The nanobody covers a mostly helical patch on an alpha-1,2-fucosyltransferase from Lactococcus lactis subsp. cremoris, where aromatic and aliphatic side chains lie among charged residues and neighbouring loops. All structures and binding outcomes here come from computation, and none has been measured.

Target sequence: MQAELQATFSPREGLLEQNKEFYRKIQESQSICITIRRGDYLSTENRQSFFQCDESYFIKGIEILKSKIGNPVFFFFCDDLEYAKQFAEDVMTEEDNFMVEKEGNPVWEKLRLMSACKHYIIANSTFSWWCQFLSANPQKIVVGPKNWYPKDSINKNNALVQSDWIQL

Starting nanobody: QVQLQESGGGLVQAGGSLRLSCKASGISINYALMTWYRQAPGKERELVALISDTGRARTVDSVKGRFTISRDNVQNTVYLEMNNLKPEDTAVYYCNAYDLDTEEQYWGQGTQVTVSS

Structure prediction before any mutation:
């Protein structure tokens, strides 16, 4: 009763209806969460700071995980859904399985969906880092950037990059 | 005004236990991702434990089985129960809140934990 009450008060809402099939597929498959942050790349302040996770990074991560995980399904999360749809169509073949998140997901819903995945190709963002850390899959494989910050960044904390990640 | 106030630190012998608290005001922990970090002298700040808005908790391998993060939504407080403490656990422990609506982060001032042999 106490645990149920705490769980009831923790989530703002239950799973959004628009995500019912998306979430079910995440749970039933070898789901790979791909997080792309375009907002950070479009801001003048952040453009120079986030070059570590460019399209080449994501393409390499996809190919590596396709080689390590049987029957993967790729789930795309992005703050620019038109970009994500185009990128997924460009890099996925007809033999690949993927889904792109629907528009209108608030951050707390994104946390729920992303952290439910089994494997990860993360952006160099704290939010995507937390999502992979929250994963319940003890066999998770994480692709992350080799360097969290560019050399000229005032923030030098590279401790976020984990030694057991595939670092690109 | 969001404020996070840590308490419960202190001096303890190796093998002992402490319970840290992080009392939040100006933000509901129901709508935040809550994290404990620590920073030892001369080292970088590192994540120790995290608990989501839905109560899902994780700890880093170095403290797994010894530390437990939990939350009390009524008291708007997050806890870190630390058991079987080792000298390597000596650090300032910081609470962090990430607001899942605004995407803002907030930090507490930290509480010192010192583990003696």

Residues are numbered sequentially along each chain, not by an antibody scheme. Every substitution is in the nanobody, and each variant is built on and compared with the reference, the best design up to that point.

What does Arg58→Asn/Leu100→Tyr do? Arg58, in CDR2, lies against target Phe133 and Leu134 and hydrogen-bonds to the backbone of Leu134 and Ser135. Leu100, in CDR3, meets target Val107, Trp108 and Leu111.

Prediction: The modelled interface deteriorates sharply, and the reference stays. The variant has no reliable placement on the target. Asparagine may be too short to reach the backbone, or tyrosine too bulky for the leucine's site, but the two effects cannot be separated.

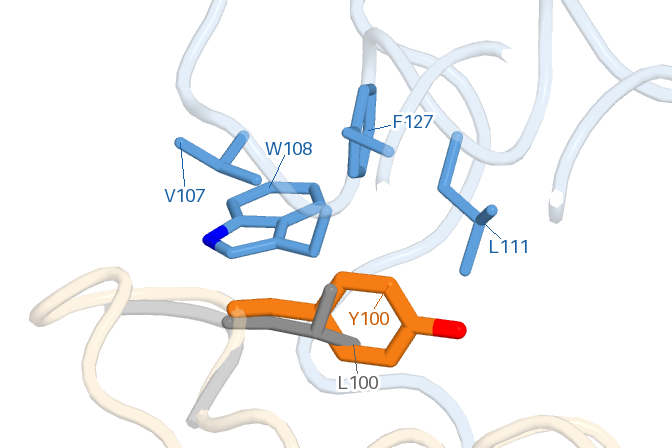
Leu100→Tyr overlaid on the reference pose near target Val107, Trp108, Leu111 and Phe127, with the old side chain gray, the new one orange and target residues blue. Dashes in these pictures mark polar contacts in a single prediction; only those that persist from model to model count as bonds in the text.

Asp101, in CDR3, forms a salt bridge with target Arg12. How does Asp101→Arg fare?

Prediction: It underperforms badly in silico and is dropped. No dependable binding pose emerges, probably because an attractive charge pair has become two positive charges facing each other.

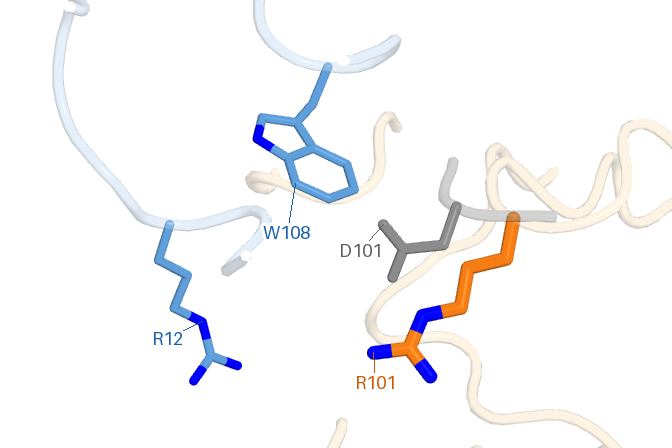
Asp101→Arg beside target Arg12 and Trp108.

What follows from Arg58→Ile, at the residue that spans target Phe133, Leu134 and Ser135?

Prediction: There is a large deterioration, with the modelled complex left uncertain, so Arg58 stays. Isoleucine offers a hydrophobic surface, but it is short and its side chain cannot donate hydrogen bonds, which may explain the loss.

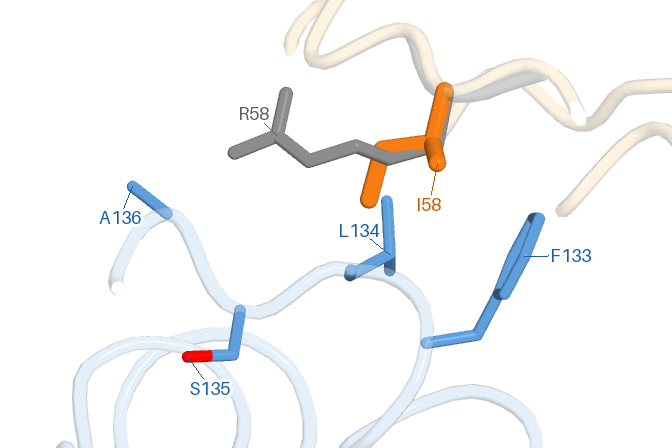
Arg58→Ile overlaid on the reference pose near target Phe133, Leu134, Ser135 and Ala136.

Tyr31, in CDR1, rests against target Arg12. What is the effect of Tyr31→Trp?

Prediction: The variant is about level with the reference in silico and is not adopted. Tryptophan keeps the Arg12 contact and also reaches target Ser10. Either ring can lie along an arginine, and the extra reach seems to add little.

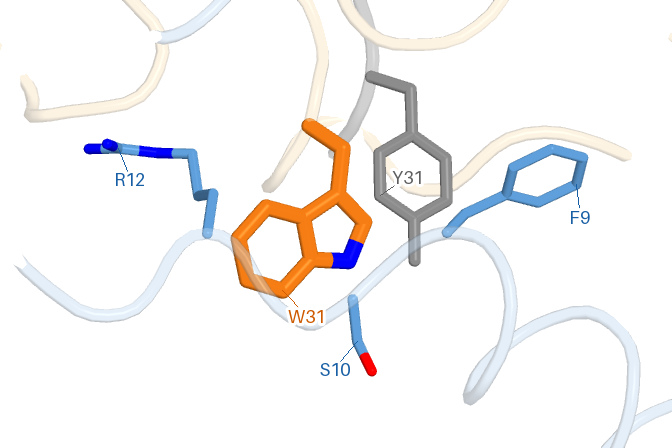
Tyr31→Trp with target Phe9, Ser10 and Arg12.

Asp53, in CDR2, only grazes target Trp108 and Leu111. What happens with Asp53→Thr?

Prediction: The variant underperforms by a wide margin, finds no trustworthy pose and is discarded. Such faint contacts do not explain the result. The aspartate may help shape its loop or complement the target's positive charge.

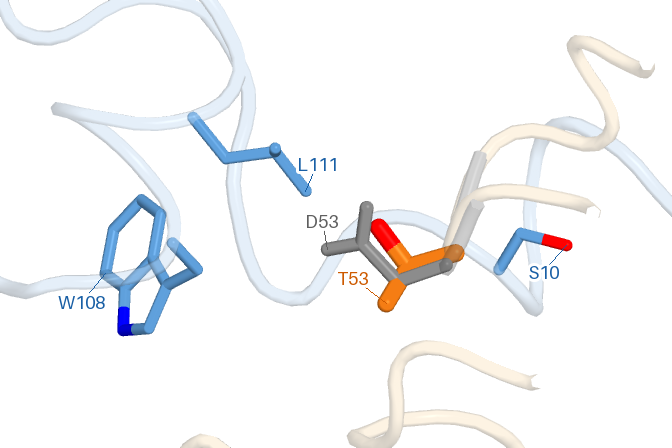
Asp53→Thr overlaid on the reference pose near target Ser10, Trp108 and Leu111.

How does Leu33→Val/Asp101→Glu compare? Leu33, in CDR1, touches target Leu111 and Trp130, while Asp101 pairs with target Arg12.

Prediction: The modelled interface holds roughly steady, and neither substitution is kept. The nanobody settles a little differently, with Val33 retaining Trp130 but losing Leu111. Glu101 preserves the salt bridge and lies against Arg12 and target Trp108. Both changes conserve the original chemistry, although a small loss and a small gain could be cancelling.

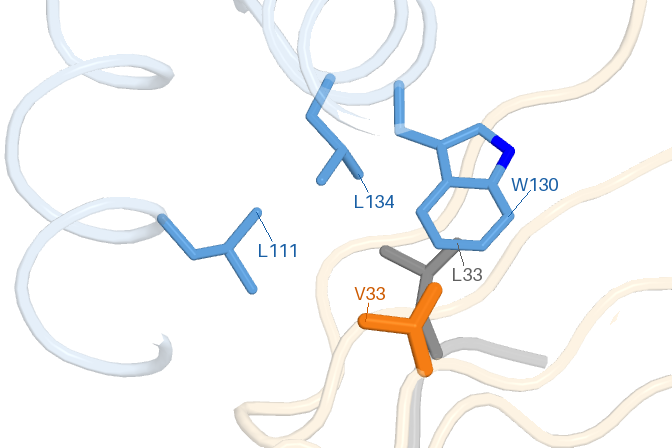
Leu33→Val with target Leu111, Trp130 and Leu134.

What about Arg58→Phe, which puts a ring where arginine meets target Phe133 and Leu134 and bonds to the nearby backbone?

Prediction: In silico it falls far below the reference and is set aside. No convincing pose is found. Despite an aromatic neighbour on the target, a ring apparently cannot replace arginine's flexible reach and hydrogen bonds.

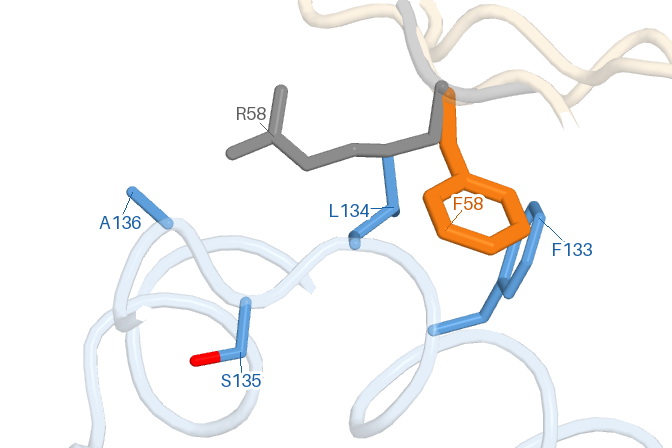
Arg58→Phe overlaid on the reference pose near target Phe133, Leu134, Ser135 and Ala136.

Leu50, in CDR2, sits against target Trp130, Phe133 and Leu134, and Tyr98, in CDR3, against target Phe127 and Trp130. What comes of Leu50→Glu/Tyr98→Asp?

Prediction: The modelled interface deteriorates severely, leaving the reference unchanged. The variant cannot be placed with confidence. Burying carboxylates against hydrophobic side chains costs them their surrounding water, a likely penalty at either position.

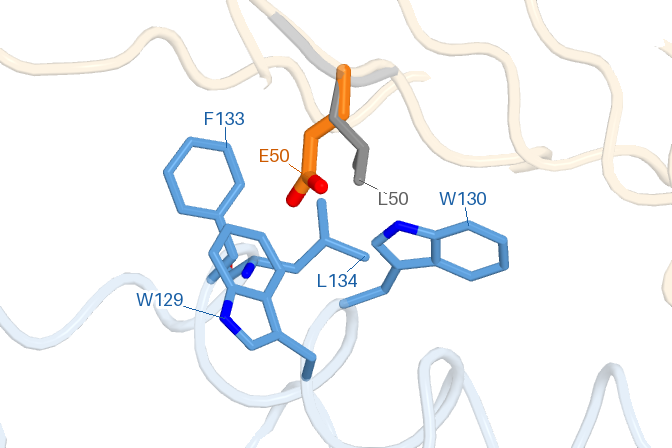
Leu50→Glu overlaid on the reference pose near target Trp129, Trp130, Phe133 and Leu134.

How does Leu50→Met fare against the same target residues, Trp130, Phe133 and Leu134?

Prediction: The modelled interface improves greatly, and this variant becomes the reference. Methionine touches the same partners, while nanobody Leu33 loses its contact with target Leu111. The contacts alone do not account for the gain, but a flexible, unbranched chain with a polarizable sulfur may fit the aromatic rings more closely.

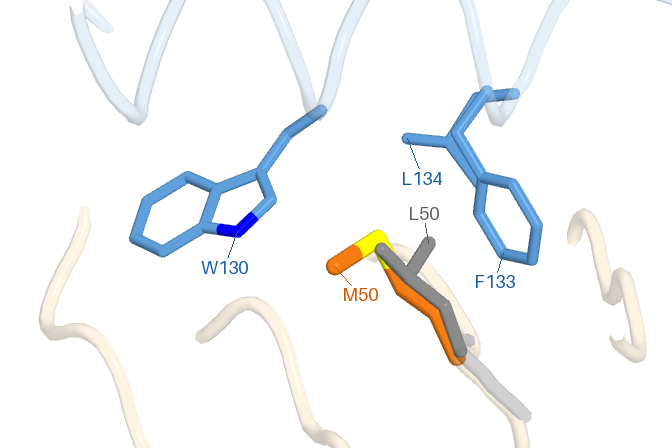
Leu50→Met with target Trp130, Phe133 and Leu134.

What does Ser52→Ala/Tyr98→Phe do? In the current reference, Ser52 of CDR2 just brushes target Leu111 and Leu134, and Tyr98 contacts target Phe127 and Trp130.

Prediction: The pair outperforms the reference in silico, and both substitutions are carried forward. Ala52 sits against Leu134, while Phe98 keeps the tyrosine's partners and adds target Val107. Each removes a hydroxyl beside a hydrophobic surface, which plausibly helps, though neither can be credited alone.

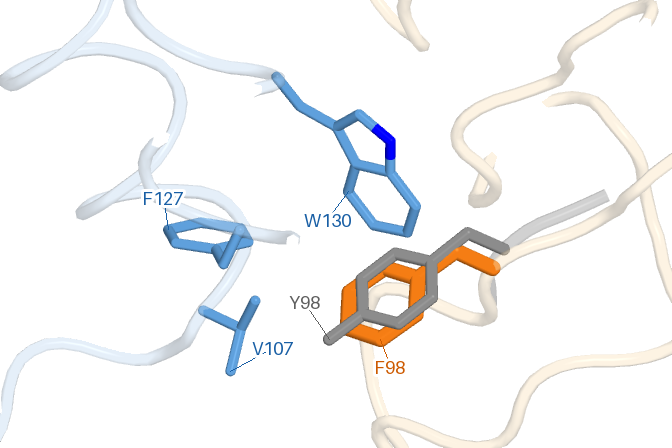
Tyr98→Phe with target Val107, Phe127 and Trp130.

Arg58 now hydrogen-bonds to the backbone of target Phe133 and Ser135, lies against Phe133 and Leu134, and is close to the like charge of target Lys140. What is the result of Arg58→Gly?

Prediction: The variant underperforms heavily in silico and is rejected. Glycine hardly reaches Phe133, and the nanobody moves. Its Leu47 and Val60 lose Phe133, and Met50 loses Leu134. New contacts from Leu33, Glu44 and Leu47 to target Leu111, Ile154 and Leu160, respectively, do not compensate. Arg58 seems to anchor this side of the interface, outweighing any repulsion from Lys140.

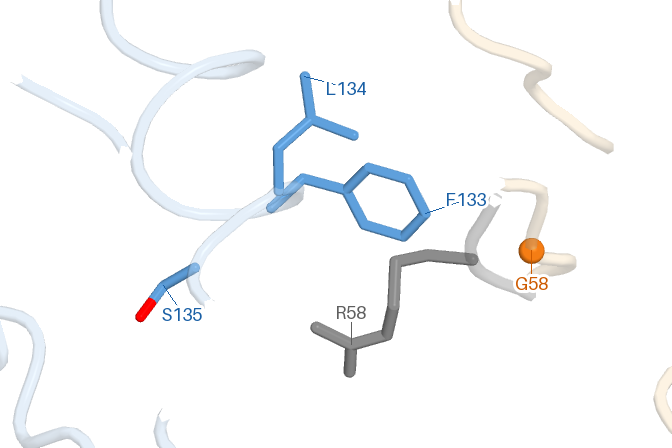
Arg58→Gly with target Phe133, Leu134 and Ser135.

Ala52 touches target Leu134, and Leu100 touches target Trp108 and Leu111. How does Ala52→Asn/Leu100→Val perform?

Prediction: A steep deterioration leaves the modelled complex without a credible pose, and the reference stands. Asparagine may crowd a small nonpolar site, valine may fall short of the leucine's partners, or both.

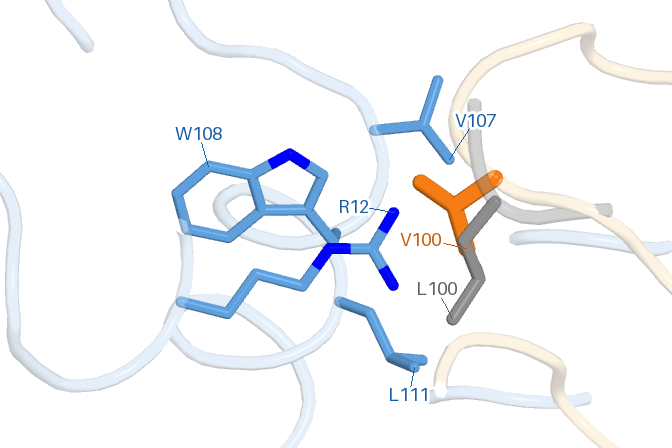
Leu100→Val overlaid on the reference pose near target Arg12, Val107, Trp108 and Leu111.

Thr54, in CDR2, has no consistent contact with the target. What does Thr54→Trp bring?

Prediction: The modelled interface improves, making this the new reference. Tryptophan lies against target Leu111 and Arg112. The nanobody repositions, and its Asp53 gains a salt bridge with Arg112, while Phe98 loses target Phe127 and framework Asp61 approaches the like charge of target Asp164. The newly covered surface and the salt bridge probably outweigh those costs.

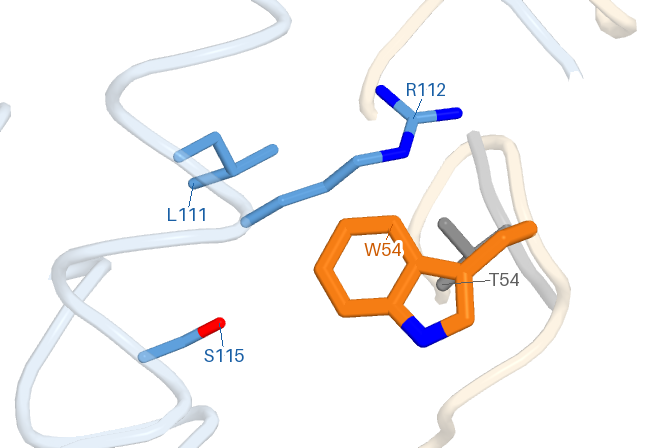
Thr54→Trp with target Leu111, Arg112 and Ser115.

Asn30, in CDR1, makes no lasting contact with the target. How does Asn30→Asp compare?

Prediction: Little changes in silico, so Asn30 is retained. The aspartate finds no steady partner either, which likely explains the indifference. Nanobody Asp61 is no longer close to target Asp164, with no evident benefit.

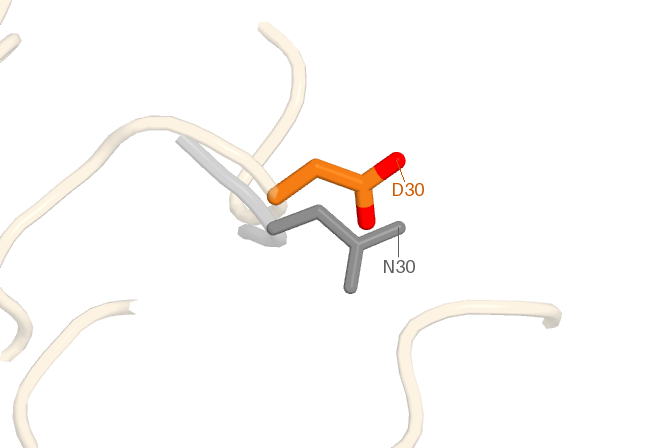
Asn30→Asp, with no target residue near enough to be drawn.

What happens with Tyr31→Phe, at the ring that rests on target Arg12?

Prediction: The variant roughly matches the reference in silico and does not replace it. Phenylalanine keeps the Arg12 contact, suggesting that the hydroxyl contributes little. Nanobody Asp61 again moves away from target Asp164.

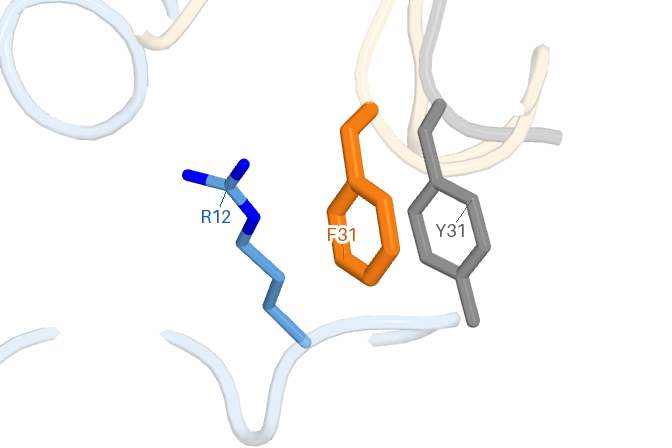
Tyr31→Phe with target Arg12.

Tyr31 lies against target Arg12, and Phe98 against target Val107 and Trp130. What is the outcome of Tyr31→Asp/Phe98→Tyr?

Prediction: The modelled interface deteriorates, and neither substitution is kept. Asp31 touches Arg12 and forms a salt bridge with it, while Tyr98 keeps Trp130 but trades Val107 for target Phe127. Nanobody Arg58 gains target Ala136 and Asp61 leaves target Asp164, but Asp53 loses its bridge to target Arg112. That loss, the missing ring at 31 or the restored hydroxyl at 98 could be responsible.

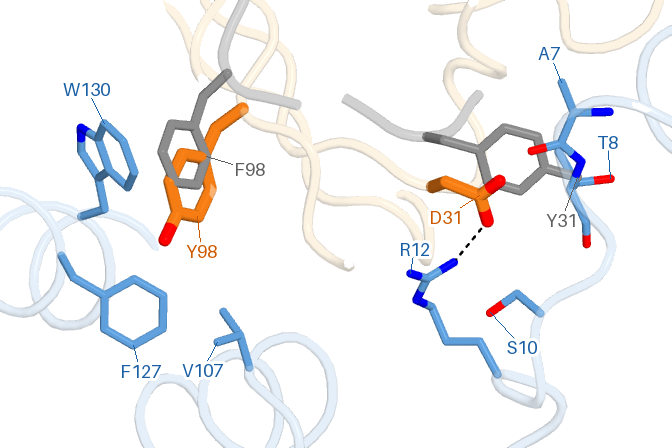
Tyr31→Asp/Phe98→Tyr with target residues including Arg12, Val107, Phe127 and Trp130.

The best design overall carries Leu50→Met/Ser52→Ala/Thr54→Trp/Tyr98→Phe. It far outperforms the starting nanobody in silico, and its interface is predicted with confidence.

Final nanobody: QVQLQESGGGLVQAGGSLRLSCKASGISINYALMTWYRQAPGKERELVAMIADWGRARTVDSVKGRFTISRDNVQNTVYLEMNNLKPEDTAVYYCNAFDLDTEEQYWGQGTQVTVSS

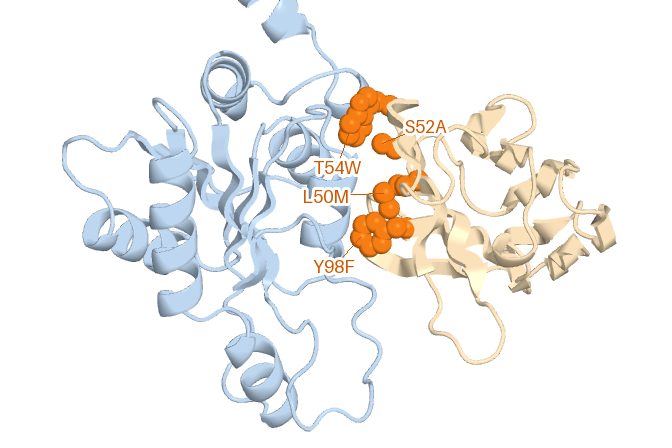
The final complex, with the target pale blue, the nanobody pale orange and side chains that differ from the start as orange spheres.

The predictions favor a hydrophobic centre over target Trp130, Phe133 and Leu134. Methionine at nanobody position 50 suits it best among the residues tried, and small Ala52 and aromatic Phe98 are favored as a pair. Nanobody Leu33, Leu47 and Val60 surround this centre, and Tyr37 hydrogen-bonds to Trp130. Nearby, Leu100 covers target Trp108 and Leu111, although its replacements were tried only alongside other substitutions.

Around the centre, the predictions favor arginine at 58, which joins nanobody Arg56 in bonding to the target backbone. They also favor tryptophan at 54 and aspartate at 53 beside target Arg112, and an acidic side chain at 101 facing target Arg12. Position 31 accepts tyrosine, phenylalanine or tryptophan about equally, and position 30 takes asparagine or aspartate. The changes to avoid, on these predictions, are replacing Arg58, putting threonine at 53, placing a positive charge at 101 and introducing acidic residues together at 50 and 98.